# Designing a minibinder for a Paenibacillus DUF4183 domain-containing protein

Target sequence: MLPTAARYFYMPETDLDLTESAAVAVSQFTNDEGDAVADFSTLGPNSFSNLYINGIIQPGNSYSVNPSELYFPPQSTTIYAGTPIVLETVQLTANVTV

Starting binder sequence: MTIEERKEEMLRRMEQQGGIFAQTGRAEEYVKFVKAVEEAESEEEIEKYYEEYRERQMEAWELYRRRRA

Predicted structure:
Amino acid sequence: MLPTAARYFYMPETDLDLTESAAVAVSQFTNDEGDAVADFSTLGPNSFSNLYINGIIQPGNSYSVNPSELYFPPQSTTIYAGTPIVLETVQLTANVTV
Amino acid sequence: MTIEERKEEMLRRMEQQGGIFAQTGRAEEYVKFVKAVEEAESEEEIEKYYEEYRERQMEAWELYRRRRA
């Protein structure tokens, strides 16, 4: 079993009011190389994500991720401008020889 | 908005933003900024200390993002 992990970094420039939901486009993130990101990778079968807001891991039902965005369903929270956000995606693949 | 209400707002923002100081070995800086805002006597001082804090916080974030193996 081989893990592949990617990490994505984002700091909001304006407050994110989650009352009506919010989405953060993948283009707002940078990767471990400091480069802009075209899509969130490692989201196939047998994958999972970890979201950290201010260094605190978030419950899995408080967000969702697809290749183009990080999505927050409606909730009574505001993420203030300047709050560090880190998303990690992990894909597990079997070591299979054909 | 009163001075105390303004302090509460800024301290609330700092609490959500400030975890990066611990992650980059700057926890003592964070505590100093929280204390400066708590002890401020005017809105001008609150804004000054918050802006200084934000500059350091963004610097800590940049160090965190560029951390090398």

Every structure here is predicted, and each outcome is computed from the modelled interface rather than measured.

## The first helix and its surroundings

Step 1. What happens on changing the binder's glycine 18 to histidine and arginine 54 to glutamine?

Result: The pair is predicted to diminish binding, so the starting binder remains the working design. His18 hydrogen-bonds to target Asn54, which glycine only grazes. However, binder position 54 loses its faint contact with target Met11 and Gly82, and binder Trp61 leaves target Val86, perhaps offsetting the gain.

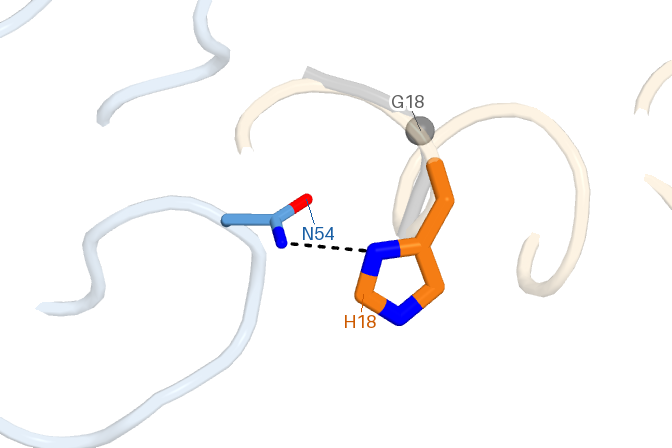
Glycine 18 to histidine beside target Asn54, with the old side chain gray, the new one orange and target residues blue. These views use one predicted model apiece and draw its polar contacts as dashes; the text counts only contacts that most of the models share.

Step 2. How does the working design respond to arginine 12 to tyrosine with arginine 13 to alanine?

Result: Predicted binding falls sharply, and the model cannot place the binder reliably. Arg12 only skims target Tyr80, but Arg13 rests against that ring and forms a salt bridge with target Asp15. Alanine lacks both the reach and the charge, a plausible cause.

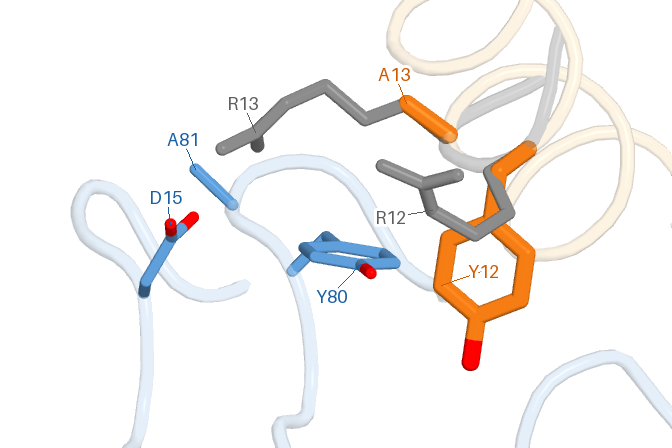
Arginine 13 to alanine and arginine 12 to tyrosine, overlaid on the earlier pose near target Asp15 and Tyr80.

## The two contact helices

Step 3. What follows from glutamine 17 to asparagine, serine 42 to aspartate and glutamine 57 to asparagine?

Result: By the model, this variant is much less likely to bind. Asn17 keeps the hydrogen bond to target Ala81's backbone, and position 42 stays clear of the target. In the third helix, Asn57 loses the bond to target Gly82's backbone. Binder Glu15, Trp61 and Arg65 also shed contacts, suggesting a broader shift.

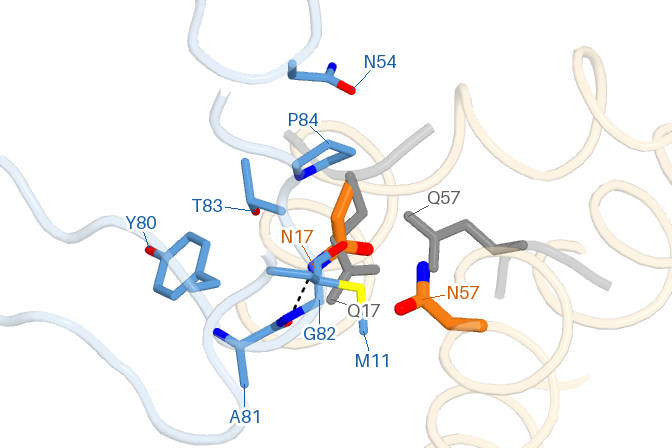
Glutamines 17 and 57 to asparagine, near target Ala81, Gly82 and Thr83.

Step 4. What about arginine 54 to serine, tyrosine 64 to proline and arginine 65 to leucine?

Result: These are predicted to diminish binding greatly, leaving no dependable arrangement. Binder Tyr64 and Arg65 normally lie against target Phe9, and Arg65 hydrogen-bonds to target Thr30. Proline may kink the helix, and leucine's side chain cannot form that bond.

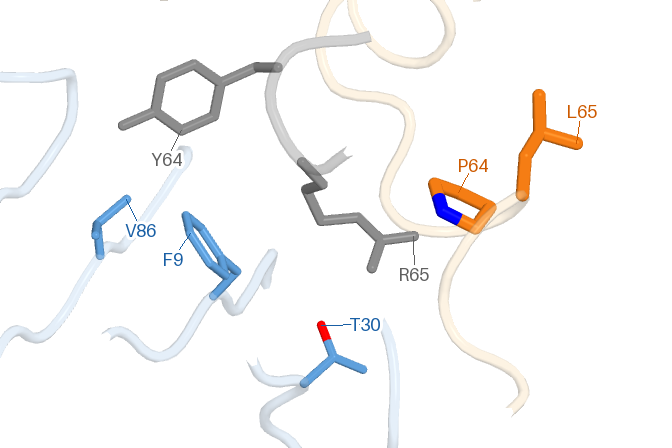
Arginine 65 to leucine and tyrosine 64 to proline, overlaid on the earlier pose near target Phe9 and Thr30.

Step 5. Take glutamine 16 to phenylalanine, isoleucine 20 to alanine and arginine 54 to glutamine. What is the effect?

Result: Binding becomes far less likely in the model, and placement is uncertain. Binder Gln16 hydrogen-bonds to target Thr83 and the backbone of target Thr78 and Tyr80, which a phenyl ring cannot do. The other two original residues make only marginal contact.

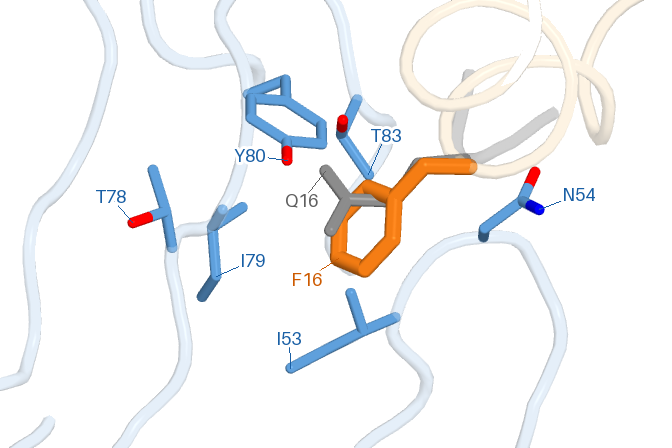
Glutamine 16 to phenylalanine among target Asn54, Thr78, Tyr80 and Thr83.

Step 6. How do arginine 13 to lysine and arginine 54 to lysine fare together?

Result: Predicted binding drops steeply. Lys13 still leans on target Tyr80 but loses the salt bridge to target Asp15, while Lys54 makes no lasting contact. Both charges are preserved, so arginine's longer reach and branched tip may matter.

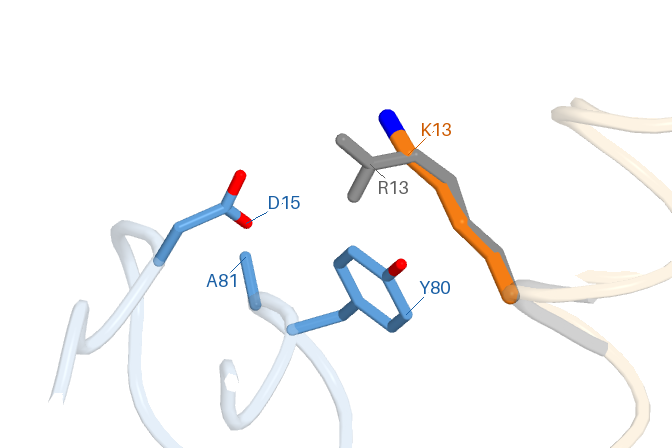
Arginine 13 to lysine beside target Asp15 and Tyr80.

Step 7. What comes of glutamine 16 to arginine with arginine 65 to asparagine?

Result: The variant is far less likely to bind, by the model, which finds no trustworthy fit. Arginine is bulkier than Gln16 and lacks its hydrogen-bond-accepting oxygen. Asparagine may be too short to reach target Phe9 and Thr30.

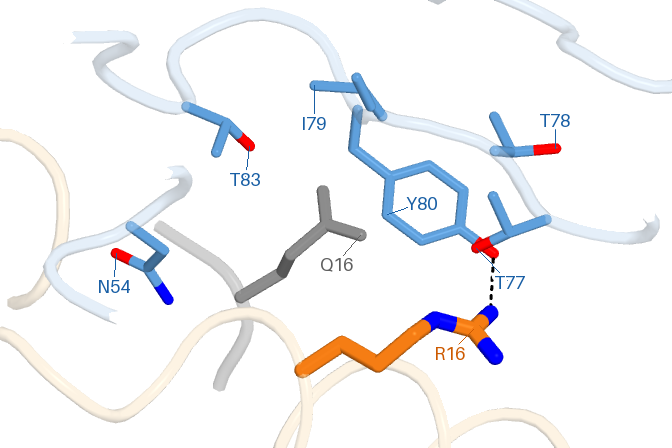
Glutamine 16 to arginine near target Thr78, Tyr80 and Thr83.

Step 8. And glutamate 15 to methionine with glutamine 57 to serine?

Result: A large loss of binding is predicted, with the complex left ill defined. Binder Glu15 bonds to target Asn54 through its backbone, which methionine shares. Serine's short reach toward target Gly82 is therefore the simpler, though unproven, explanation.

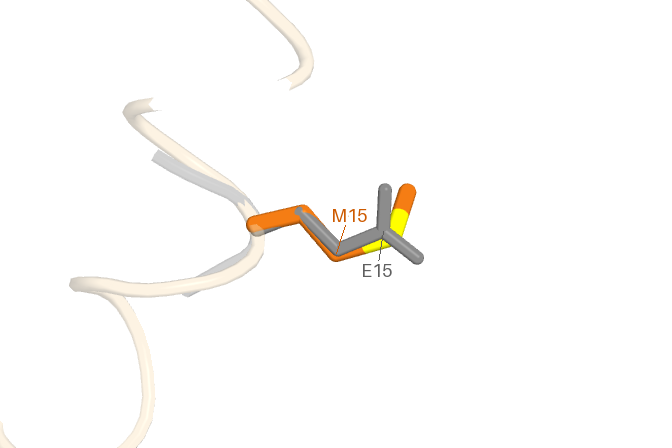
Glutamate 15 to methionine, with no target residue close enough to draw.

Step 9. Where do glycine 18 to valine, glutamine 57 to histidine and arginine 65 to glutamine lead?

Result: The trio is predicted to diminish binding substantially. His57 keeps the bond to target Gly82 and meets target Met11, while Val18 still only brushes target Asn54. Gln65 has little hold on target Phe9 and Thr30, and binder Trp61 leaves target Val86, losses that may dominate.

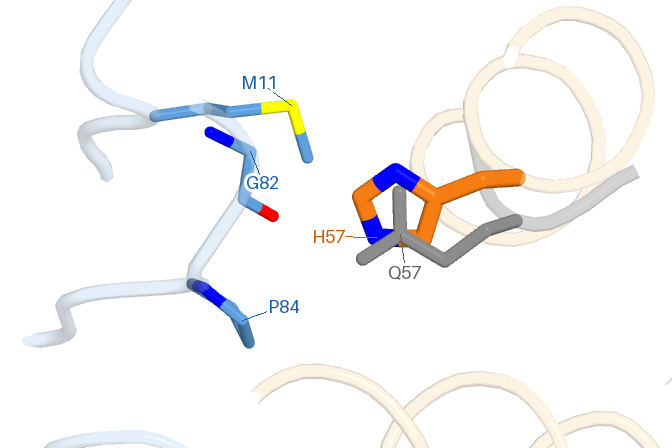
Glutamine 57 to histidine near target Met11, Gly82 and Pro84.

Step 10. What is the effect of arginine 13 to methionine, glutamine 16 to tyrosine and glycine 19 to glutamine?

Result: Modelled binding is much weaker, and no convincing complex emerges. The substitutions remove the charge facing target Asp15 and the amide facing target Thr83. A side chain at 19 may also crowd target Asn54, which bonds to the glycine's backbone.

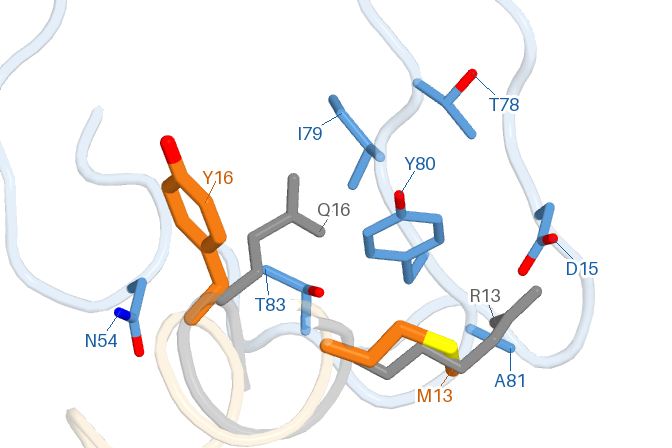
Glutamine 16 to tyrosine and arginine 13 to methionine, overlaid on the earlier pose near target Asp15, Tyr80 and Thr83.

## The face around target Phe9 and the loop around target Tyr80

Step 11. How does the binder fare with glutamine 57 to asparagine, tryptophan 61 to phenylalanine and alanine 69 to glutamine?

Result: The set is predicted to boost binding, and all three enter the working design. Phe61 covers the same largely nonpolar patch as tryptophan: target Phe9, Tyr10, Met11, Pro84 and Val86. Asn57 retains the bond to target Gly82 this time, and Gln69 newly reaches target Arg7.

Binder Met58 also settles against target Met11, and binder Arg65 trades its bond with target Thr30 for one with target Asp32's backbone. The smaller ring may allow closer seating, but no single substitution can be credited.

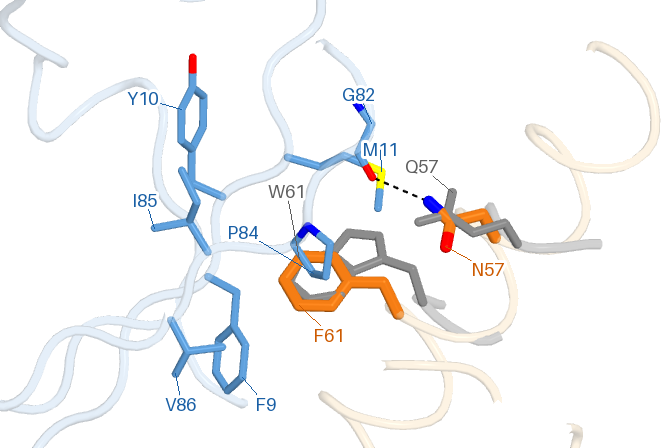
Tryptophan 61 to phenylalanine and glutamine 57 to asparagine, near target Phe9, Met11, Gly82 and Pro84.

Step 12. What follows from arginine 13 to aspartate, phenylalanine 61 to tyrosine and glutamine 69 to tryptophan?

Result: By the model, binding is far less likely than for the new working design, and the position is unresolved. Asp13 probably repels target Asp15. Tyr61 brings a hydroxyl to a nonpolar patch, and Trp69 adds bulk by target Arg7.

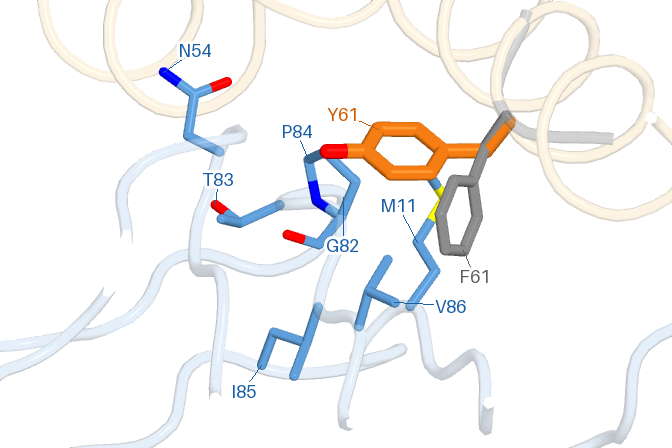
Phenylalanine 61 to tyrosine, overlaid on the earlier pose near target Met11, Pro84 and Val86.

Step 13. What about arginine 13 to phenylalanine, tyrosine 50 to serine and phenylalanine 61 to leucine?

Result: Predicted binding declines heavily, without a reliable docking. Phe13 cannot form the salt bridge, and Leu61 may cover less of the patch than a flat ring. Binder Tyr50 has only slight contact with target Ala81 to lose.

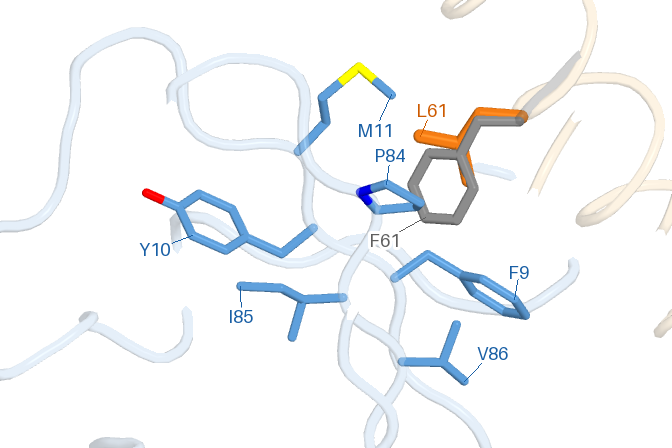
Phenylalanine 61 to leucine, overlaid on the earlier pose near target Phe9, Met11 and Val86.

Step 14. How does arginine 13 to lysine combine with glutamine 16 to phenylalanine?

Result: The pair is predicted to diminish binding severely, and the binder's placement is doubtful. Lysine misses target Asp15 in step 6, and phenylalanine lacks Gln16's amide, so both grips around target Tyr80 probably loosen.

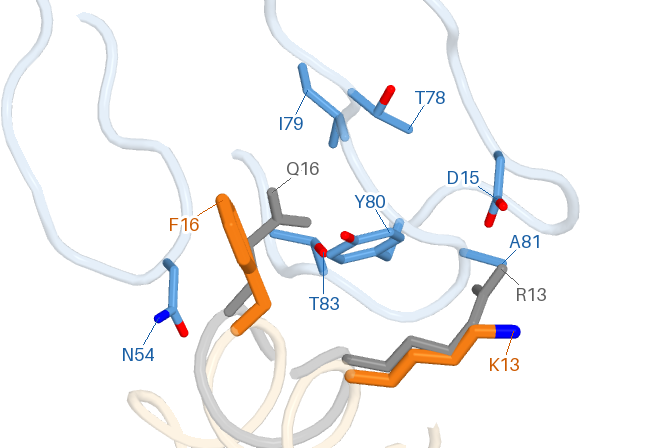
Glutamine 16 to phenylalanine and arginine 13 to lysine, near target Asp15, Tyr80 and Thr83.

Step 15. What happens with arginine 13 to lysine, glutamine 16 to lysine and phenylalanine 61 to isoleucine?

Result: This binder is much less likely to bind, according to the model, and has no credible orientation. Lys16 can donate hydrogen bonds but cannot accept them as glutamine does. Arginine's reach to target Asp15 and the ring over target Phe9 go too, so the causes cannot be separated.

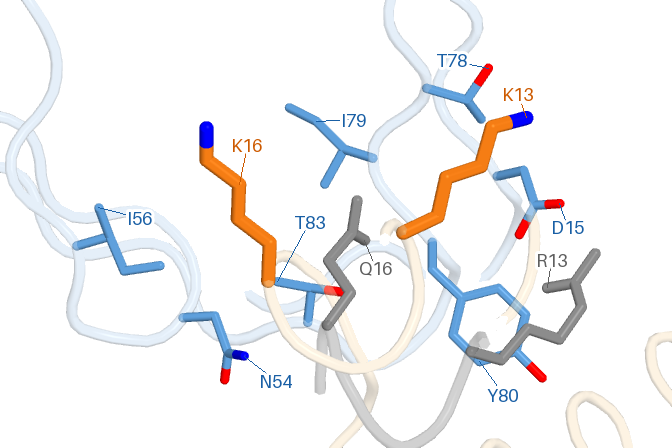
Glutamine 16 and arginine 13 to lysine, near target Asp15, Thr78 and Tyr80.

## The edges of the interface

Step 16. What do asparagine 57 to glutamine and arginine 67 to glutamine do?

Result: They are predicted to boost binding, and both join the working design. The restored Gln57 keeps the bond to target Gly82. Gln67's backbone hydrogen-bonds to target Arg7, whereas Arg67 has no stable contact. Removing a positive charge near that arginine may help, even though binder Gln17 eases away from target Gly82 and Thr83.

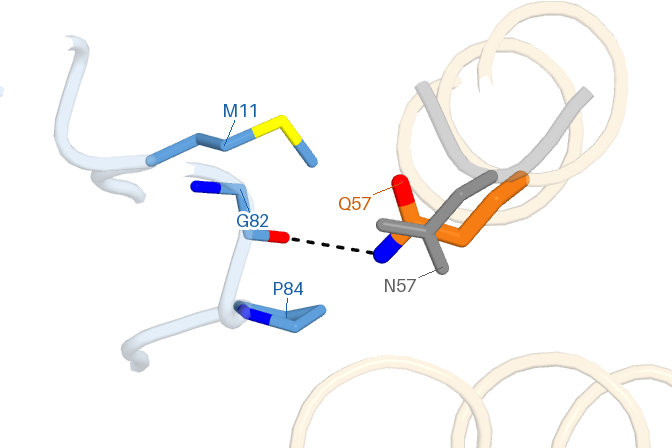
Asparagine 57 to glutamine near target Met11, Gly82 and Pro84.

Step 17. What comes of arginine 12 to valine, glutamate 15 to serine and glutamine 23 to arginine?

Result: Predicted binding diminishes markedly, and the working design stands. Val12 nestles against target Tyr80, Ser15 keeps its backbone bond to target Asn54, and Arg23 gains a bond to target Gly55's backbone. These contacts do not explain the loss.

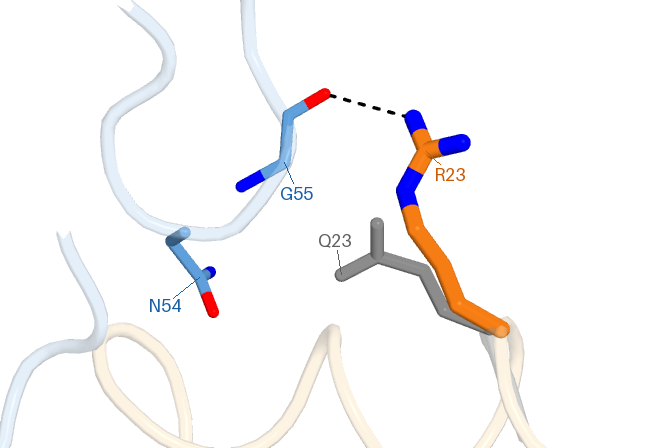
Glutamine 23 to arginine beside target Asn54 and Gly55.

## What this target wants from a binder

The best design comes from step 16. It carries tryptophan 61 to phenylalanine, arginine 67 to glutamine and alanine 69 to glutamine. Its modelled interface is confident, and it is predicted to bind far better than the start.

Final binder sequence: MTIEERKEEMLRRMEQQGGIFAQTGRAEEYVKFVKAVEEAESEEEIEKYYEEYRERQMEAFELYRRQRQ

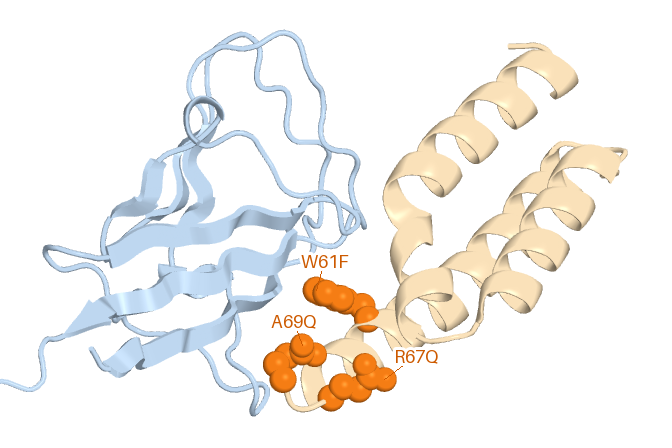
The final complex, with the target pale blue, the binder pale orange and side chains differing from the start as orange spheres.

On the binder's first helix, the predictions favor Arg13 for its salt bridge to target Asp15, and Gln16 for its hydrogen bonds to target Thr78, Tyr80 and Thr83. Gln17 bonds to target Ala81, while the backbones of binder residues 15, 16 and 19 hold target Asn54.

On the third helix, they favor an amide at 57 for target Gly82, Met58 against target Met11, and phenylalanine at 61 on the nonpolar patch. Binder Tyr64 and Arg65 cover target Phe9, and neutral glutamines at 67 and 69 suit the edge by target Arg7.

Because substitutions always come in groups, individual preferences remain inferences. With that caution, the predictions argue against replacing Arg13 (even with lysine), Gln16, Arg65 or the lightly engaged Arg54, and against proline within the third helix.